# A nanobody against the ribosome assembly protein YhbY

The binder covers a stretch of helix, the loop after it and the C-terminal tail of YhbY, an RNA-binding protein from an Eisenbacteria bacterium. All structures here are computed, and every effect on binding is a prediction drawn from the modelled interface rather than a measurement.

Target sequence: MTDSASAAPNRFGLTGKDKRHLRSLGNQMRPAVMIGQEGLTDAVFRAIDQAHRGNELIKLKILEPGDVDRKAIARELDDRSDSQVVGMVGGTILLYRRKKEPKILLPSKDVE

Starting nanobody: EVQLVESGGGLVQAGGSLRLSCVASGITISSKQMAWYRQPPGNERDWVATIYKTRTRYADSVKGRFTVSRDNAKNTLYLQMNSLEPEDTATYYCWDWNNNIWGQGTLVTVSS

Folding the sequences together gives this model.
Amino acid sequence: MTDSASAAPNRFGLTGKDKRHLRSLGNQMRPAVMIGQEGLTDAVFRAIDQAHRGNELIKLKILEPGDVDRKAIARELDDRSDSQVVGMVGGTILLYRRKKEPKILLPSKDVE
Amino acid sequence: EVQLVESGGGLVQAGGSLRLSCVASGITISSKQMAWYRQPPGNERDWVATIYKTRTRYADSVKGRFTVSRDNAKNTLYLQMNSLEPEDTATYYCWDWNNNIWGQGTLVTVSS
């Protein structure tokens, strides 16, 4: 992983099929972390870390989507967190963080 | 609408076996990422096993003793539990990742 501000283009080596699978799993998920008009604060990053303790896949919700730049938020999540953005729909963002003992089976990584 | 109903729990002596069932209605489970979780008394839910298509993954604590499977004709997920230990005492839940739906749980008590 890079330690710079540069983009982390595919932190977990996810294929398009993997991302589609993760998006389908996330479709009915409830948001675990809310992003307010202050954007990605340190408190939000701590909440993301806490949410990931129980789940490899979490959903964030932007409460006031007209007040923030969704693409900038997604880029900052990829740059500053140990997670990878795998989907964005409306005011929601889907984050994946692969664990040492993964619970989610991915098409490319859990063959057989 | 969508329901998952677990059954097959009960009291069993250490070293014994049980098979849990999870009957689904309102969905077809054959293409879903399904899982078993368990909640020991006074503790949080712990992941047990995941199944997706023909692929399975198990928590280290149950590998070699538990087997997850499904019967697509009966729309039923199974957990075969062998060589049960008192530490396996818990309420067991099946989980539909795609629809974000839990069953009501079935209690397994393993006596020493």

Numbering runs sequentially along each chain and follows no antibody scheme. On the target, the helix presents H21, S24 and L25, and the loop presents Q28 and M29. The tail runs from E101 to E112, with the hydrophobic I104 and L105 among charged residues and prolines. Each design is built on the current lead and compared with it, and all substitutions are in the binder.

## CDR2 beside target L105

Introducing I51L is predicted to keep affinity about the same. Isoleucine and leucine both only graze target L105, so this position offers little direct contact to change. Binder R55 loses its contact with target E112, and the starting sequence remains the current lead.

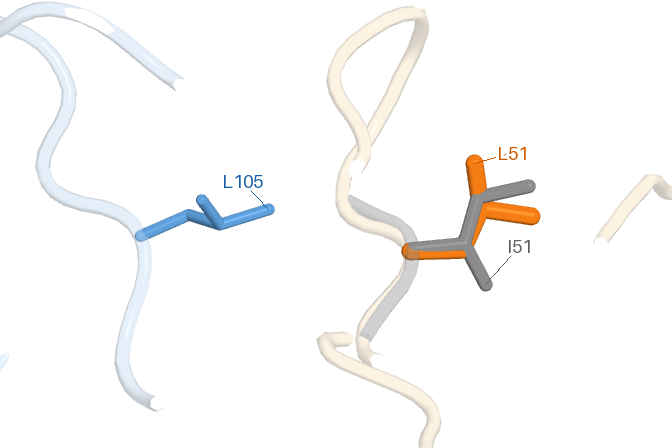
I51L beside target L105, with the old side chain gray, the new one orange and target residues blue. These views use one predicted model apiece and draw its polar contacts as dashes; the description keeps to bonds found in a majority of the models.

In this model, I51A appears to leave the binder better at binding, and it becomes the current lead. Alanine also only grazes target L105, and binder R55 again leaves target E112. The contacts do not explain the gain, though a smaller side chain may let CDR2 settle differently.

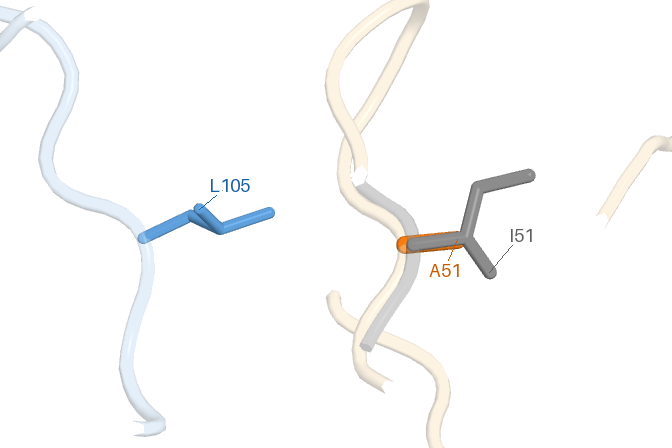
I51A beside target L105.

## CDR1 and CDR3 along the helix

The next change is W97F+N98D, and the predicted outcome is a large decline. In the current lead, W97 lies against target L25, K103 and I104, while binder N98 hydrogen-bonds to target S24. The variant cannot be placed reliably on the target. Either the smaller ring or the new negative charge could be responsible.

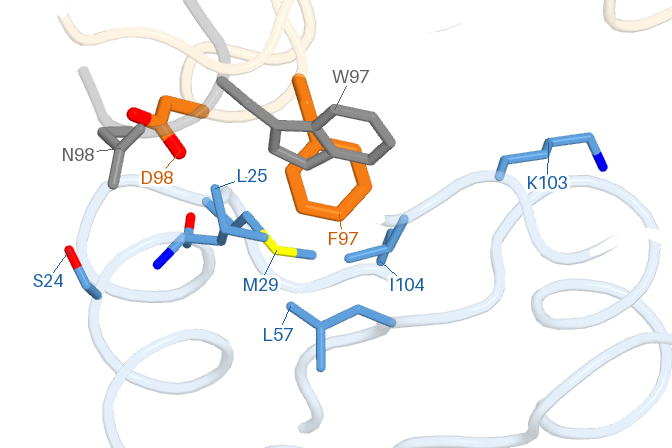
W97F+N98D near target S24, L25, K103 and I104.

T56K+N98W is judged strongly destabilizing for the modelled complex. T56 has only marginal contact with target L105 and E112, whereas tryptophan puts a bulky ring where asparagine bonds to target S24. No dependable binding mode emerges, and the two effects cannot be separated.

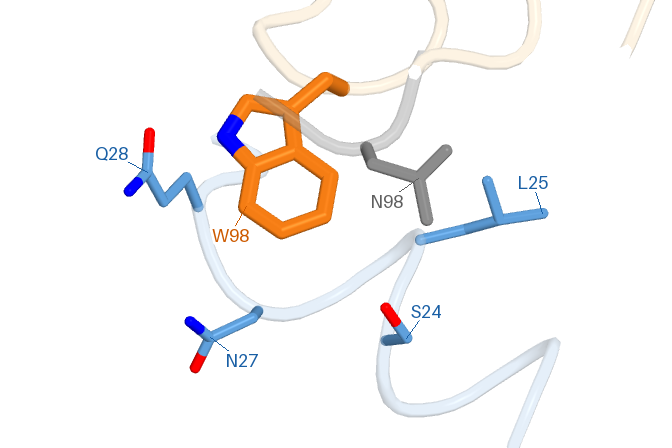
N98W near target S24, L25 and Q28.

Relative to the current lead, Q33F+N100R seems to strongly disfavor complex formation in the model. Q33, in CDR1, touches target H21, L25, I104 and L105, and hydrogen-bonds to H21 and the L105 backbone. Binder N100 bonds to the backbone of target Q28. The variant's placement is uncertain, plausibly because a phenylalanine side chain cannot supply glutamine's hydrogen bonds.

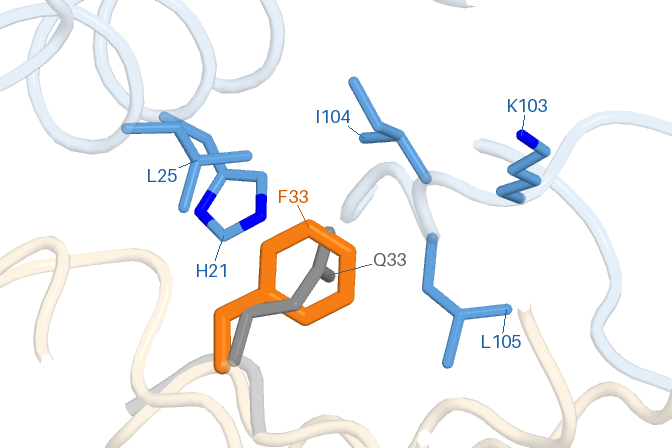
Q33F near target H21, L25, I104 and L105, overlaid on the earlier design's pose.

## CDR2 along the tail, CDR3 at the loop

Introducing A51P+Y52L sharply lowers predicted affinity. The ring of Y52 rests against target H21 and L105, spanning helix and tail. Leucine lacks that flat surface, and proline constrains the backbone just before it. Either could explain why the model finds no convincing complex.

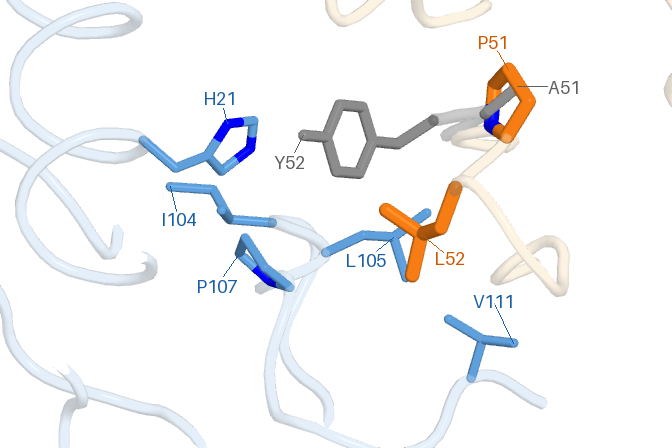
A51P+Y52L near target H21, L105 and P107, overlaid on the earlier design's pose.

In this model, R55T+N100K appears to leave the binder far worse at binding. R55 hydrogen-bonds to the backbone of target L106 and P107; threonine instead touches L105 and D110 and bonds to the D110 backbone. K100 trades the bond to target Q28 for one to the L25 backbone and touches Q28 and M29. Binder Y52 gains target V111, while W97 loses target K103. The new contacts evidently do not make up for the old ones.

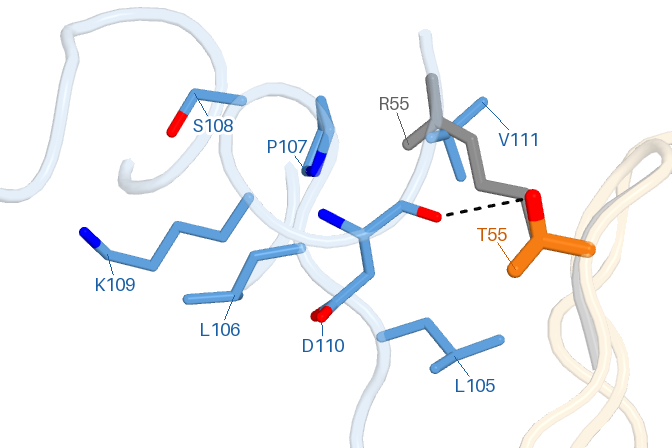
R55T along target L105, L106, P107 and D110.

With Y52K+W97K, the predicted outcome is a large decline, and the binder's position becomes uncertain. Two aromatic rings that cover target L105, L25 and I104 give way to flexible, charged chains, which are likely poor partners for these hydrophobic side chains.

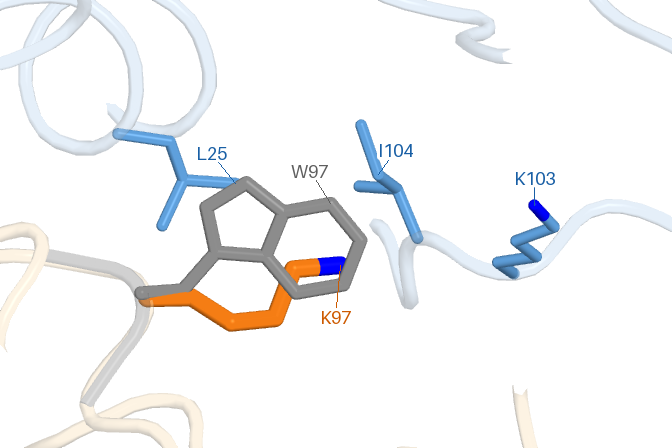
W97K near target L25, K103 and I104, overlaid on the earlier design's pose.

R57P+N100I is predicted to be strongly destabilizing for binding. Binder R57 lies against target P102 and L105 and hydrogen-bonds to the P102 backbone, despite the like charge of nearby target R98. Proline has neither its reach nor its hydrogen-bond donors, and isoleucine removes the amide facing target Q28. The model gives no reliable arrangement of the two chains.

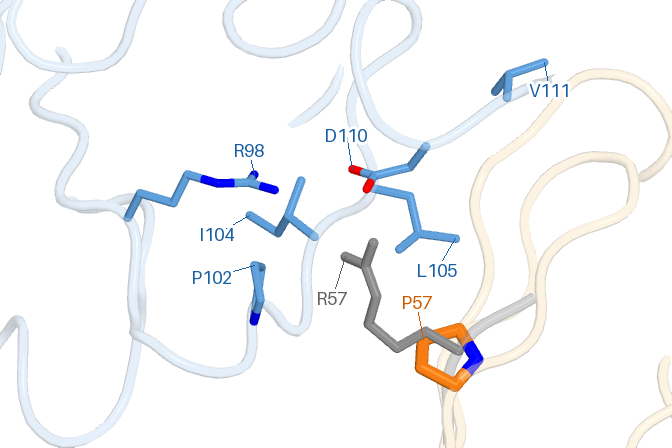
R57P near target R98, P102, L105 and D110.

Relative to the current lead, Y52F+N98M seems to strongly disfavor the modelled complex, which has no well-defined geometry. Phenylalanine keeps the ring that meets target H21 and L105 but drops the hydroxyl, and methionine replaces the hydrogen-bond partner of target S24. Keeping an aromatic ring at binder position 52 is not enough in this pair.

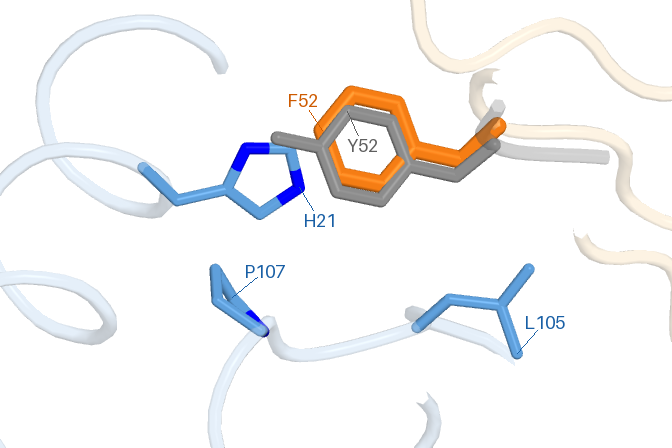
Y52F near target H21, L105 and P107.

Introducing A51N+Y52E lowers predicted affinity. N51 grazes target L105 as alanine does, but E52 only brushes target H21 and L105, where tyrosine sits firmly. Binder R55 loses its bond to the target P107 backbone and regains E112, while binder W47 and D60 pick up target E101. The lost ring contact is a plausible cost, though the substitutions are not separated.

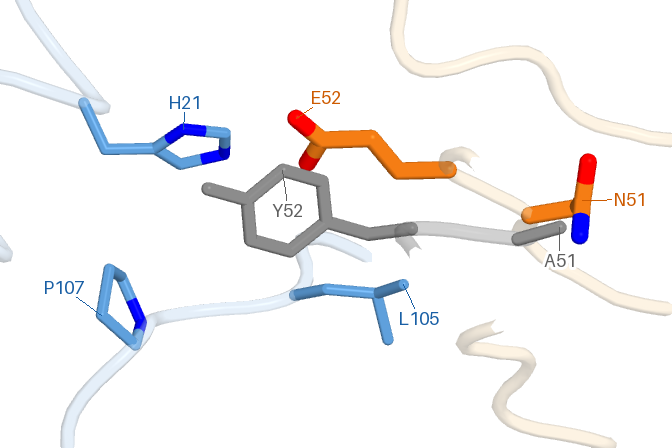
A51N+Y52E near target H21, L105 and P107.

In this model, R57K+N100G appears to leave the binder far worse at binding. Lysine still touches target P102 and L105 but loses the bond to the P102 backbone, and glycine keeps no steady contact with the target. Binder Q33 also loses its bond to the target L105 backbone, and W97 leaves target L25. The grip seems to loosen on both tail and helix.

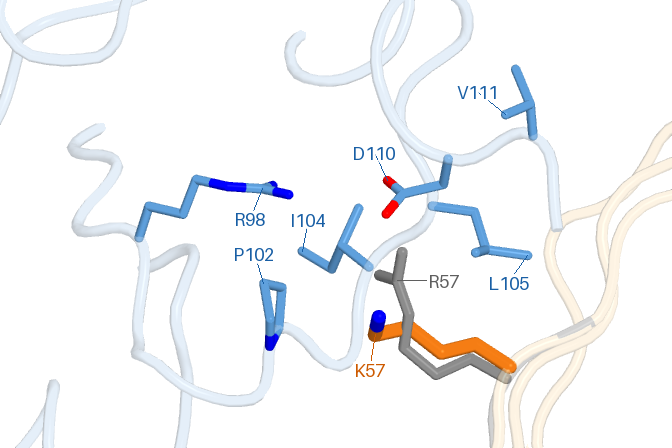
R57K near target R98, P102, L105 and D110.

## CDR3 around target L25 and Q28

The next change, W97K+N100R, brings a large predicted decline and no trustworthy placement. It removes the tryptophan from target L25, K103 and I104 and replaces the asparagine bonded to target Q28. Putting a lysine near target K103 may add charge repulsion to the lost hydrophobic contact.

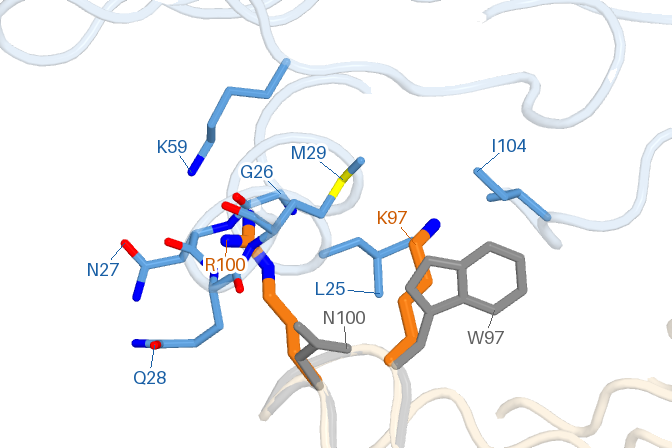
W97K+N100R near target L25, Q28, M29 and I104, overlaid on the earlier design's pose.

W97I+N99L is judged strongly destabilizing, again without a credible modelled complex. N99 only skims target Q28, so W97 has more contact to lose. Phenylalanine, lysine and isoleucine at position 97 all accompany large declines. This suggests a need for tryptophan's broad ring, although each comes with a second substitution.

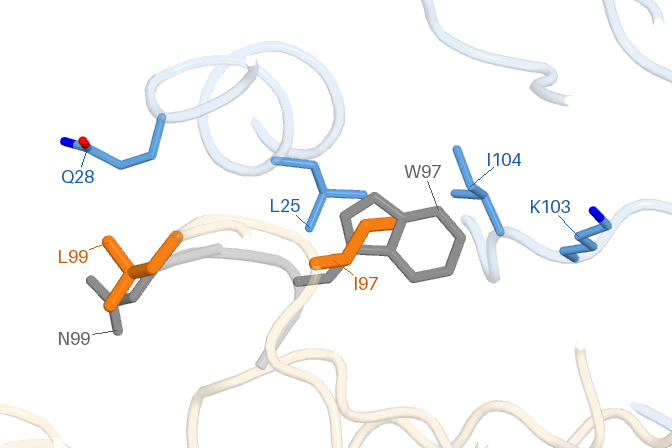
W97I+N99L near target L25, Q28 and I104, overlaid on the earlier design's pose.

Relative to the current lead, T50S+N100R seems to favor complex formation in the model, and both substitutions are carried forward. Serine keeps threonine's bond to the target K103 backbone and its contact with L105. Arginine gives up the bond to the target Q28 backbone and lies along Q28 and M29. Binder Q33 gains a bond to the target K103 backbone but loses close contact with H21 and L25. Binder W47 and D60 engage target E101, while R55 loses its bond to L106.

Neither substitution can take the credit alone. The result does suggest that Q33F and W97K, rather than N100R, drive the earlier declines in which they are paired with it.

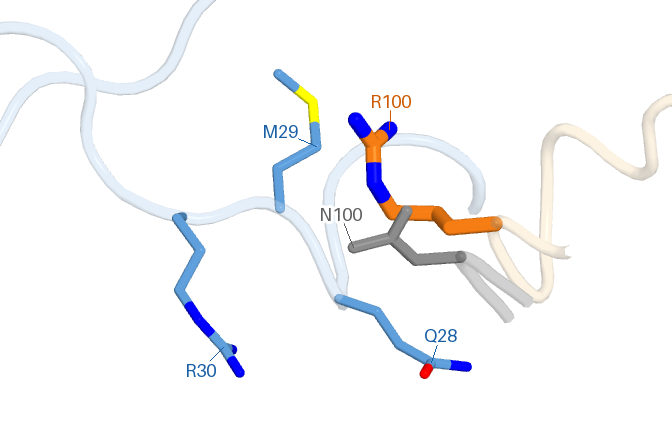
N100R beside target Q28, M29 and R30.

Introducing N98M lowers predicted affinity. In the current lead, binder N98 makes a backbone hydrogen bond with target Q28. Methionine loses it and rests against target S24, while binder Y52 loses contact with target P107. Together with the earlier aspartate, tryptophan and methionine variants, this single substitution suggests that a small, neutral, polar residue suits the position.

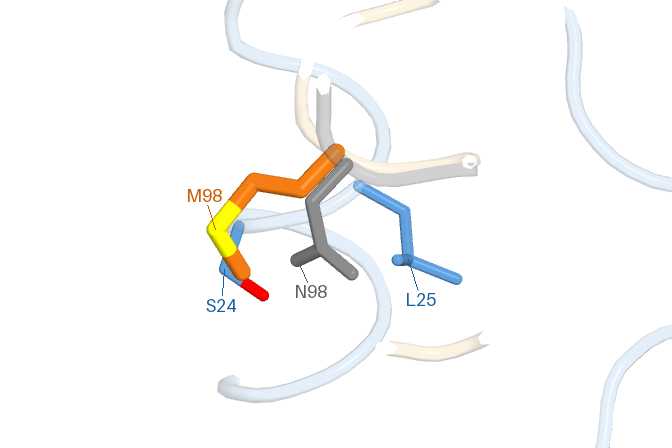
N98M beside target S24 and L25.

## CDR2 near target E101 and E112

In this model, T54S+Y58P appears to leave the binder better at binding, and it becomes the current lead. Serine grazes target E112 as threonine does, and proline gives up tyrosine's faint contact with target E101. The gains lie elsewhere: binder Q33 returns to target L25, R57 bonds to the target I104 backbone, and D60 sits against target E101. The pair may act by adjusting the shape of CDR2, but their separate contributions are unknown.

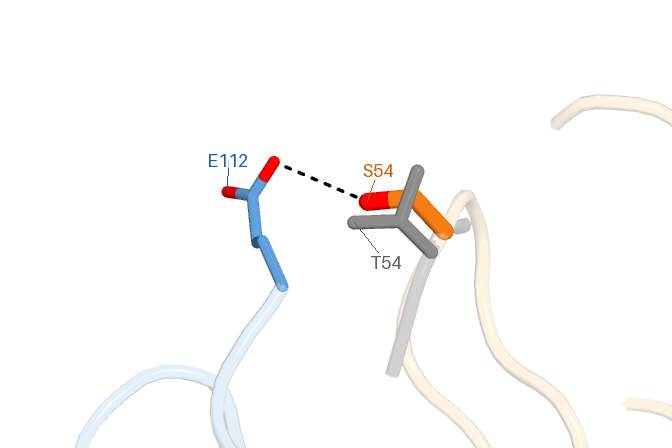
T54S beside target E112.

## The whole interface

The best design carries T50S+I51A+T54S+Y58P+N100R. It is predicted to bind far better than the starting nanobody, and its modelled interface is confident.

Final nanobody: EVQLVESGGGLVQAGGSLRLSCVASGITISSKQMAWYRQPPGNERDWVASAYKSRTRPADSVKGRFTVSRDNAKNTLYLQMNSLEPEDTATYYCWDWNNRIWGQGTLVTVSS

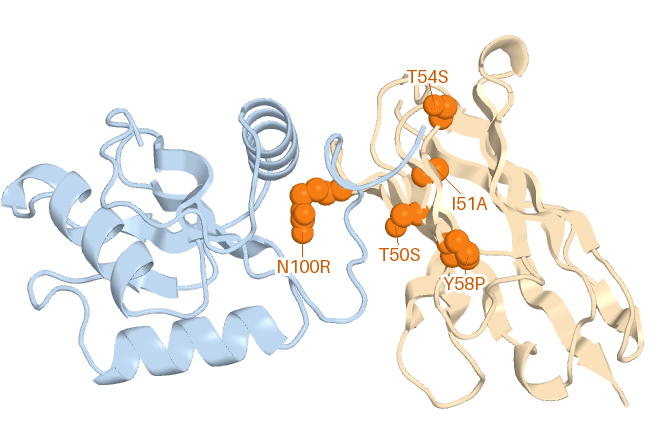
The final complex, with the target pale blue, the binder pale orange and side chains that differ from the start shown as orange spheres.

The predictions favor a binder that covers the target's hydrophobic residues while hydrogen-bonding to the backbone of its tail. Aromatic rings appear to suit the first task, with binder Y52 against target H21, L105 and P107, and W97 against I104. Polar side chains handle the second: binder Q33 and S50 bond to the target K103 backbone, with Q33 also bonding to H21, and R57 bonds to the P102 and I104 backbone.

The acidic end of the tail pairs well with arginine, as binder R57 forms a salt bridge with target D110 and R55 with target E112. Binder W47 and D60 meet target E101. At the target's loop, the predictions favor keeping asparagine at binder position 98 and accept an arginine at 100 along target Q28 and M29.

The favored designs all alter CDR2 beside its main contacts, with alanine at 51, serine at 50 and 54, and proline at 58. The predictions argue against methionine at 98 and against replacing Q33, Y52, R55, R57 or W97, even with similar residues, although the evidence for those positions comes only from paired substitutions.